# Exploring the interface between a minibinder and a CcdB protein

The target is a CcdB family protein from Alteromonadaceae.

Target sequence: MNFTQFSLCEAYEQRLVILTNTLFNDVESILVAPIQIQAERILIKGLQIPLIINDTNCYVDLLDIATISKKNIKPVACSDLSEYRTAIKAGLDLLIDGF

Starting binder sequence: SSPVLRLVAAKDDEEYILDIVVADPEKGIFRVYVYRPDEPDDYLFTAESKSIIALIKKATDFLNKQ

Predicted starting complex, target first:
């Protein structure tokens, strides 16, 4: 199954953004982060990235990054989330270079 | 001691600082201090844990109950 980096998908009843570069479409495990509805939650700037999906305030939760088997992803009516690439990469850099 | 991590938790126009420091380097225990930027001497919440992620979750859970 092919996947697209920075696209919305679903696995395990969870909405996810795909972080693995699409050039590595032959890998079995892909890096993802969950997308949650914000529901008035206070967010950690830089690690919980606000975004809007279908007029709903959501966030990418980089504190809950995971790998999953790409066989378990389901396509979602597509949202291209690549506009959030820079913010997401900055958060990944914080996770790698912080502490 | 110096903070190992300083985070900003934000919603709308409200911001809070989370300062995470080493509480006990031999035991690997960290501590979080939560405060408003304009009131740095008035800690709203503190906690200790070996897990920085647990400290962040405890701090944000506290702030969400405000």
């Amino acid at each position: 199954m092919n996947f697209t980096q920075f696209s919305l998908c679903e696995a395990y009843e969870q909405r996810l953004v795909i972080l693995t570069n699409t050039l590595f479409n032959d890998v079995e495990s892909i890096l993802v982060a969950p997308i949650q509805i914000q529901a008035e939650r206070i967010l950690i700037k830089g690690l919980q990235i606000p975004l809007i999906i279908n007029d709903t305030n959501c966030y990418v939760d980089l504190l809950d990054i995971a790998t999953i088997s790409k066989k378990n992803i389901k396509p979602v009516a597509c949202s291209d989330l690549s506009e959030y690439r820079t913010a997401i990469k900055a958060g990944l850099d914080l996770l790698i270079d912080g502490f | 001691s110096s903070p190992v991590l300083r985070l900003v938790a934000a919603k709308d126009d409200e911001e809070y600082i989370l300062d995470i420091v080493v509480a006990d380097p031999e035991k690997g225990i960290f501590r979080v201090y939560v405060y408003r930027p304009d009131e740095p001497d008035d800690y709203l919440f503190t906690a200790e844990s070996k897990s920085i992620i647990a400290l962040i979750k405890k701090a944000t859970d506290f702030l969400n109950k405000q």

Every structure and binding outcome here came from computation, and nothing was measured in the lab.

## The binder's first two strands

The first step made the replacement L18W in the binder, and predicted affinity decreased relative to the starting design, our initial baseline. L18, on the second strand, had only grazed the target's I44. With tryptophan there, no reliable binding pose emerged, perhaps because the large ring lacked room.

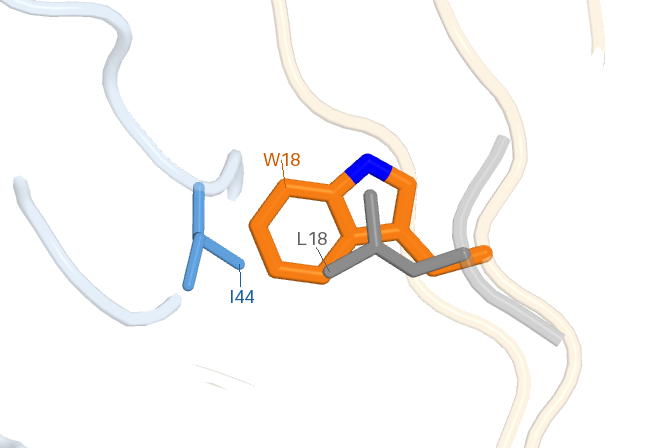
L18W beside the target's I44, with the old side chain in gray, the new one in orange and target residues in blue. In every panel, a dashed line is a polar contact in that particular model; the description keeps to bonds found in a majority of the models.

V8Y together with I52W came out behind in the prediction. The binder's V8, on the first strand, had lain against the target's K45 and shared a backbone hydrogen bond with it, while I52 in the helix had no lasting target contact. The variant's pose was uncertain, and either new ring could have been responsible.

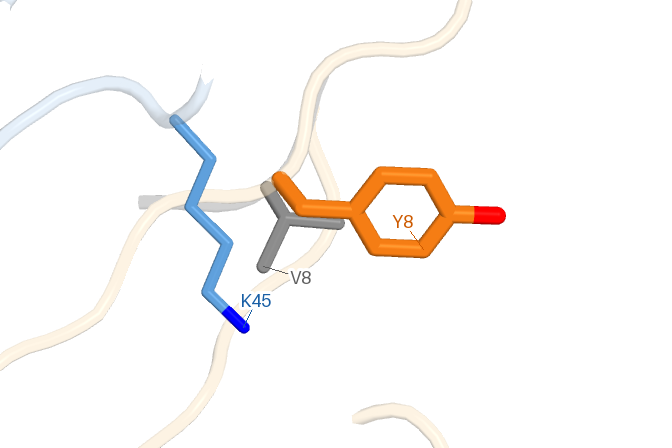
V8Y next to the target's K45.

Pairing L7V with E15F was predicted to destabilize the complex. The binder's L7 had rested on the target's hydrophobic I44 and L47, and E15, on the second strand, had formed a salt bridge with the target's K45. Valine has less reach and phenylalanine has no charge, so both interactions may have suffered, though no dependable pose was available to show it.

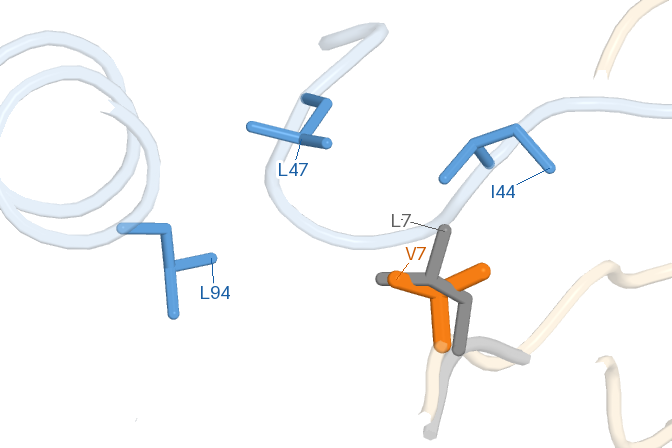
L7V among the target's I44, L47 and L94.

K11H left predicted affinity about the same, so the baseline stayed. On the first strand, K11 had hydrogen bonded to the backbone of the target's E40 and touched E40, R41 and I42. Histidine also hydrogen bonded to E40 and kept the contacts with E40 and I42. Contact with R41 went, as did that between the binder's A9 and I42, apparently at little cost.

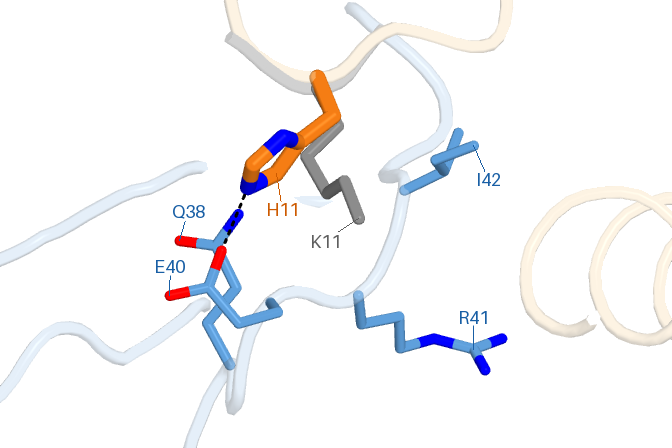
K11H with the target's Q38, E40, R41 and I42.

## The helix and the strands beside it

With E15Y and L63I, predicted affinity decreased. Tyrosine removed the charge that had paired with the target's K45, while isoleucine reshaped the binder's L63, a helix residue that had leaned on the target's I42. The complex could not be modelled with confidence, and the two effects could not be separated.

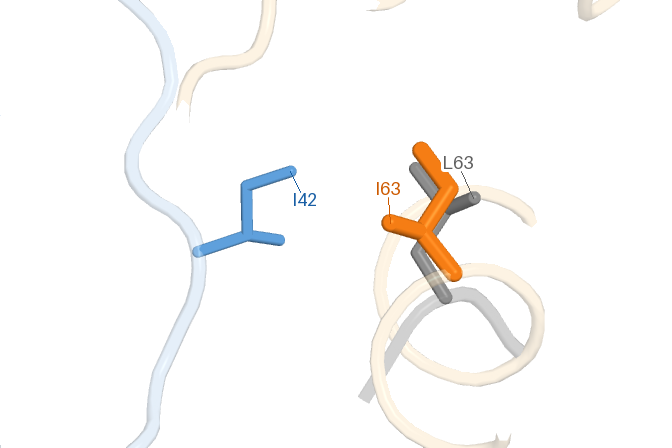
The binder's L63I near the target's I42.

V4Y plus I56K fell far behind in the prediction and gave no trustworthy pose. V4, early in the first strand, had made no regular target contact, whereas I56 in the helix had nestled against the target's I44 and L63. Placing a charge against that greasy surface was the likelier problem, although it was not tested alone.

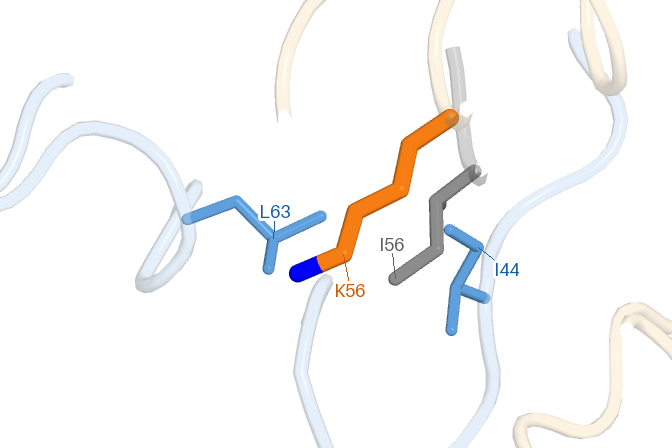
I56K facing the target's I44 and L63.

## Along the target's loop

A10F and F30A together increased predicted affinity and became the new baseline. The binder's A10 had formed a backbone hydrogen bond with the target's L43 and touched K45. Phenylalanine kept both and spread over L43, I44 and P50, although the binder's A9 lost I42 and its I56 lost the target's L63. Position 30, on the third strand, had no persistent target contact before or after. The added hydrophobic coverage was a plausible source of the gain, but F30A may have contributed.

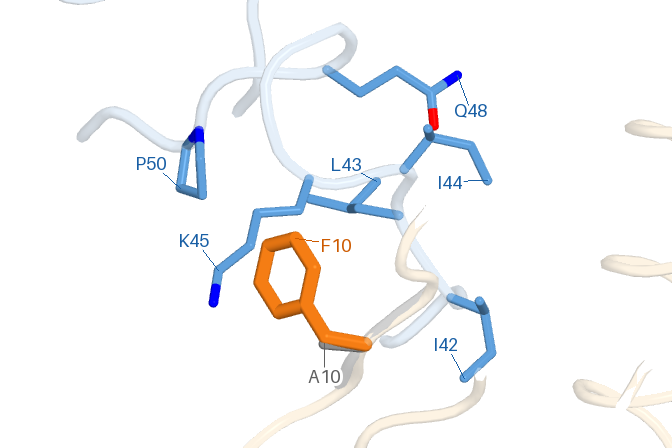
A10F with the target's I42, L43, I44, K45, Q48 and P50.

Two second-strand replacements, Y16L and L18M, came out behind this new baseline in the prediction. Methionine sat more fully on the target's I44 than L18 had, and the binder's L5 and L7 picked up the target's F99. However, position 16 lost its faint contact with the target's I42, and the helix residues L63 and N64 stopped packing against it too. Uncovering I42 may have outweighed the gains.

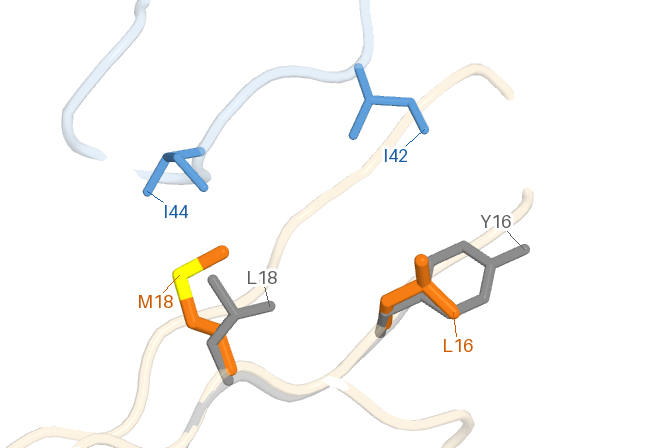
L18M and Y16L beside the target's I42 and I44.

L7E sharply decreased predicted affinity. The binder's leucine had been lying against the target's I44, and the glutamate variant found no convincing pose. A carboxylate is costly to shield from water without a polar partner, which suggested that this spot needed a hydrophobic side chain.

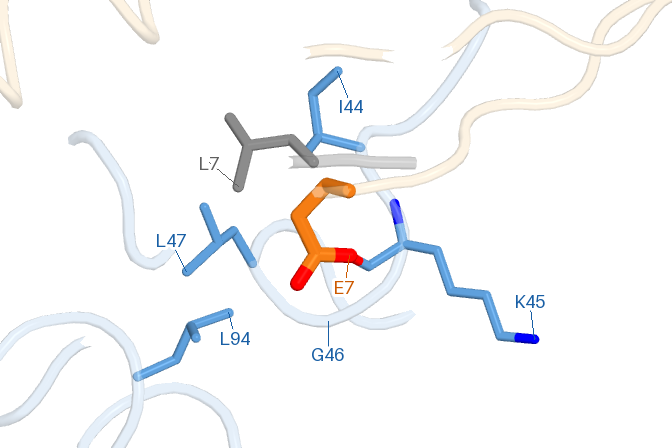
L7E with the target's I44, K45, G46, L47 and L94.

The combination of F10E and K58R was predicted to destabilize the complex. Glutamate preserved the backbone hydrogen bond to the target's L43 but gave up the ring's packing against L43, I44, K45 and P50. The binder's I56 regained the target's L63, and helix position 58 had no stable target contact with either side chain. Losing the ring probably mattered most, and the nearby positive K45 offered glutamate no salt bridge in return.

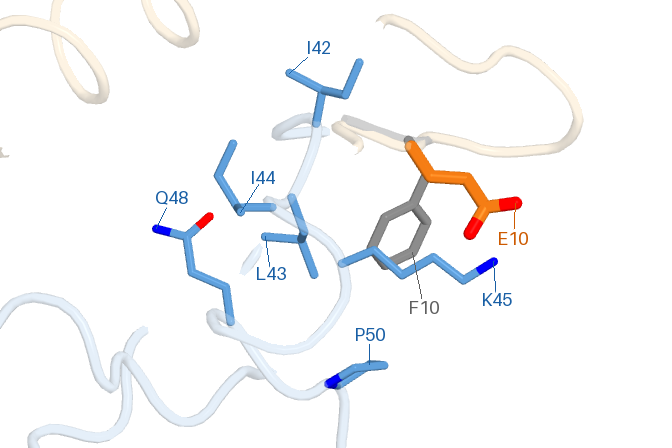
F10E with the target's I42, L43, I44, K45, Q48 and P50.

Predicted affinity dropped steeply with L18H and N64D, and the pose became unreliable. The binder's L18 had only brushed the target's I44, but N64, near the end of the helix, had touched R41 and I42 and hydrogen bonded to the I42 backbone. Aspartate lacks asparagine's amide donor and might have broken that bond, while histidine put a polar ring near hydrophobic I44. Either could have hurt.

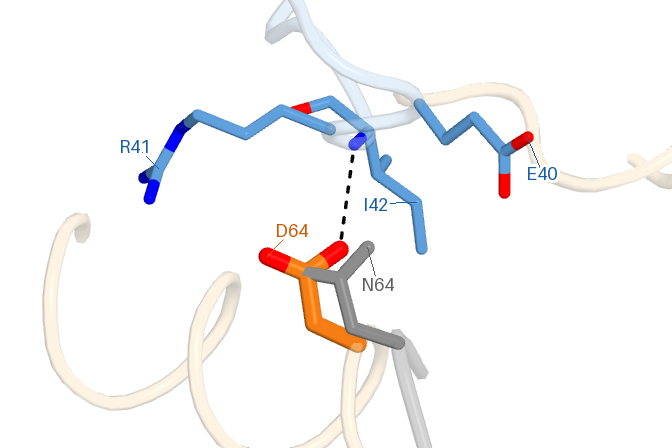
N64D near the target's E40, R41 and I42.

On its own, E15L came out behind in the prediction. The salt bridge to the target's K45 disappeared, and leucine made no lasting contact in its place. The binder's L5 and L7 reached the target's F99, evidently without making up the difference. The charge pair seemed useful in this baseline.

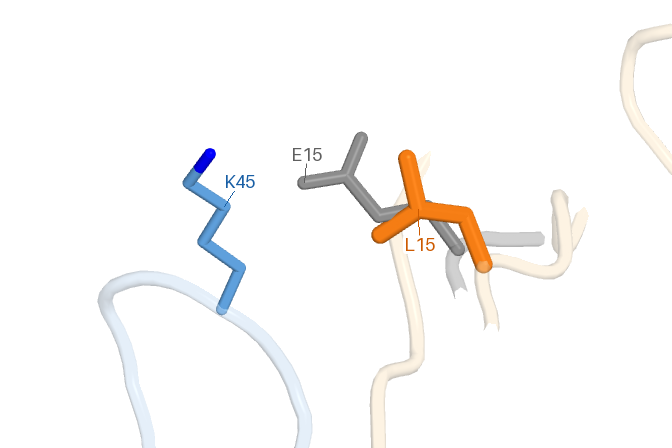
E15L beside the target's K45.

## Where helix and strand flank I42

T60W was predicted to stabilize the complex and was carried forward as the baseline. In the binder's helix, threonine had touched the target's I42 and I44. Tryptophan lay against R41, I44, Q48 and Y59, and hydrogen bonded to Q48 and the I42 backbone. Its broad ring and polar NH appeared well suited to this mix of greasy and polar groups.

The change also rippled outward. The binder's I56 recovered the target's L63, and K57 formed a salt bridge with the target's D64. Meanwhile, the binder's F10 lost I44 and P50, and E15 lost its salt bridge to K45, so the design advanced even without that charge pair.

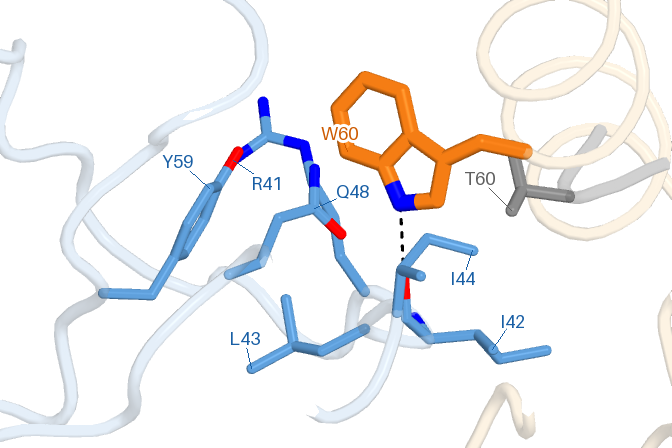
T60W with the target's R41, I42, L43, I44, Q48 and Y59.

A9V brought a large decrease in predicted affinity, with no credible pose. The binder's alanine had sat in light contact with the target's I42, L43 and I44, between the two residues that hydrogen bonded backbone to backbone with the loop. Light contact did not necessarily mean spare room, and a branched side chain may have pushed the backbones apart.

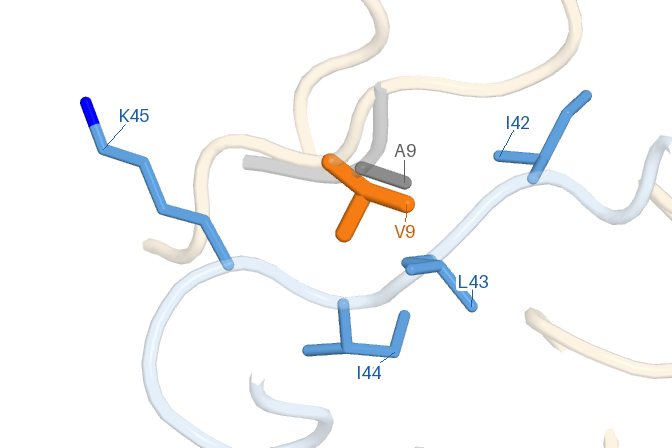
A9V laid onto the earlier design's pose, with the target's I42, L43, I44 and K45.

The binder's L63I, this time alone, landed far behind in the prediction. Leucine had rested against the target's I42, and the variant had no well-defined pose. Isoleucine is the same size but branches closer to the backbone, which could have spoiled the fit or strained the helix.

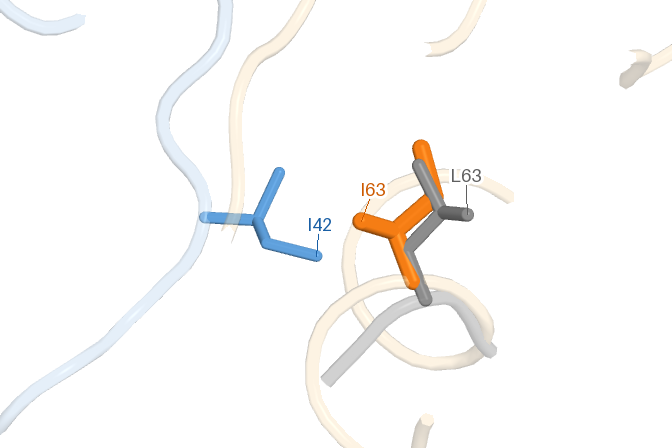
The binder's L63I laid onto the earlier design's pose, beside the target's I42.

## The first strand and its neighbors

L5F with F10W decreased predicted affinity. The binder's L5 had packed against the target's F99, whereas phenylalanine merely skimmed G98. Tryptophan at position 10 held the backbone hydrogen bond to the target's L43 and the contact with K45, but no longer packed against L43. Although the binder's I56 gained I44, both larger side chains seemed to fit less well, and neither could be singled out.

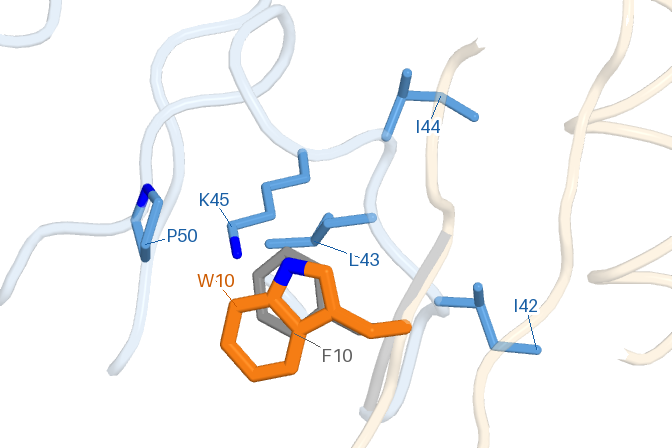
F10W with the target's I42, L43, I44, K45 and P50.

F10Y and K11R came out ahead in the prediction and were kept as the baseline. Tyrosine reproduced phenylalanine's contacts with the target's L43 and K45, including the backbone hydrogen bond. Arginine traded lysine's salt bridge with E40 for a hydrogen bond to the E40 backbone, stayed against E40 and I42, and let go of R41. The binder's W60 also gained packing against I42. These modest shifts did not clearly explain the improvement or reveal which replacement supplied it.

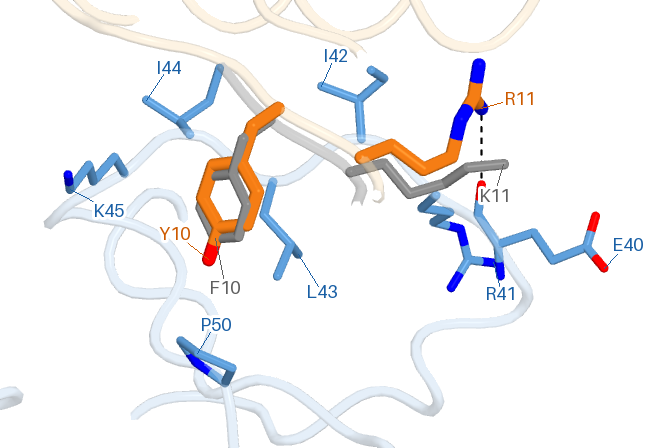
F10Y and K11R with the target's E40, R41, I42, L43, I44, K45 and P50.

Y16L by itself was predicted to destabilize the complex severely. The binder's tyrosine had covered the target's I42, and leucine did not hold that contact. The first strand loosened too: V8 lost its packing against the target's K45, and Y10 lost both its packing and its backbone hydrogen bond with L43. New contacts from the binder's L5 to the target's L94 and G98 did not compensate. The ring at position 16 may have helped seat the neighboring strand.

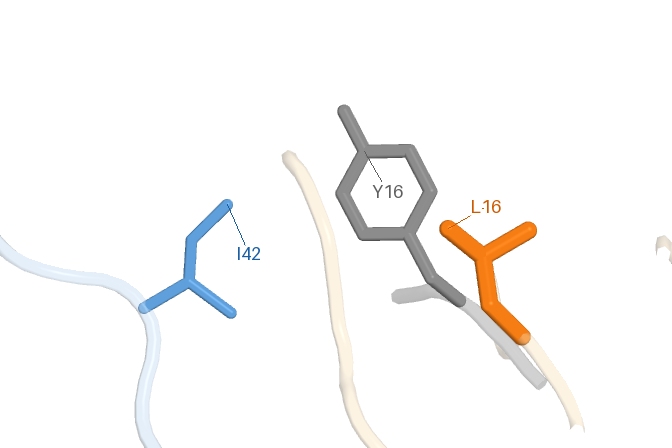
Y16L next to the target's I42.

Combining Y10D with L63Y greatly decreased predicted affinity and left the pose unresolved. Aspartate removed the ring that had covered the target's L43 and K45, while tyrosine added bulk where the binder's L63 had met the target's I42. Both positions had fared poorly in other variants, so either replacement could have contributed.

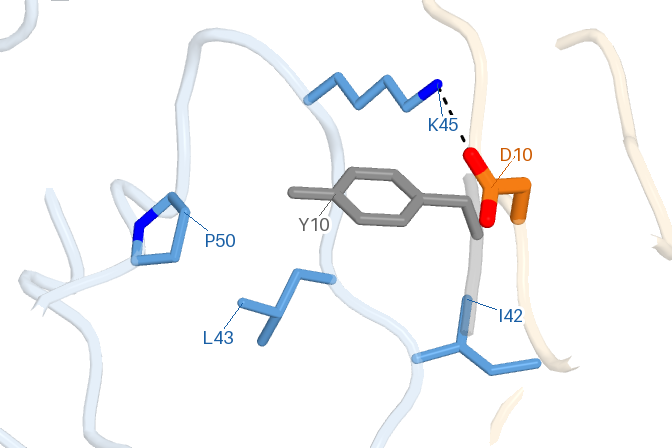
Y10D with the target's I42, L43, K45 and P50.

## What this target wants from a binder

The best design carried A10Y, K11R, F30A and T60W. It came out far ahead of the starting binder in the prediction, with a confidently modelled interface.

Final binder sequence: SSPVLRLVAYRDDEEYILDIVVADPEKGIARVYVYRPDEPDDYLFTAESKSIIALIKKAWDFLNKQ

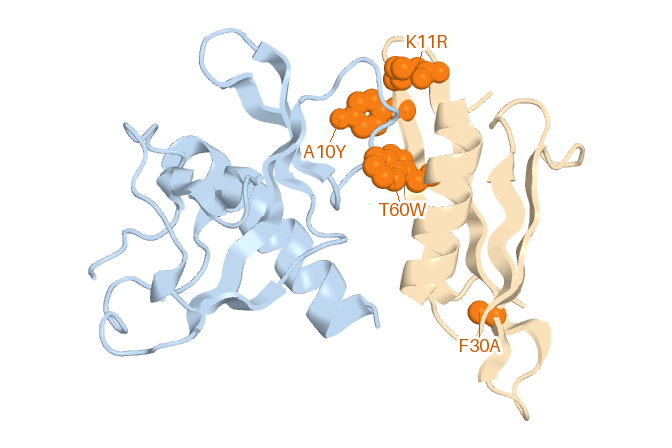
The whole final complex, with the target in pale blue, the binder in pale orange and side chains that differ from the start as orange spheres.

The predictions favored a strand running along the target's E40 to K45 loop, with backbone hydrogen bonds from binder positions 8 and 10 to K45 and L43. On that strand they favored leucine at 7 against the target's I44 and L47, a small alanine at 9, and tyrosine or phenylalanine at 10, though those rings were only introduced alongside other replacements. Position 11 accepted lysine, histidine or arginine, each able to hydrogen bond with the target's E40.

They also favored surrounding the target's I42, using the binder's Y16, W60, L63 and N64. Tryptophan at 60 was the only replacement to increase predicted affinity on its own, combining broad packing with hydrogen bonds. Further back along the helix, a hydrophobic I56 met the target's L63, and a positive K57 paired with its D64.

The clearest things to avoid, by these predictions, were a negative charge at binder position 7, valine at 9, leucine at 16 and isoleucine at 63. Variants with an acid at 10 or 64, or lysine at 56, also fell behind, though always with a second replacement present. Extra contacts with the target's L94, G98 or F99 did not rescue designs that had loosened their hold on the loop.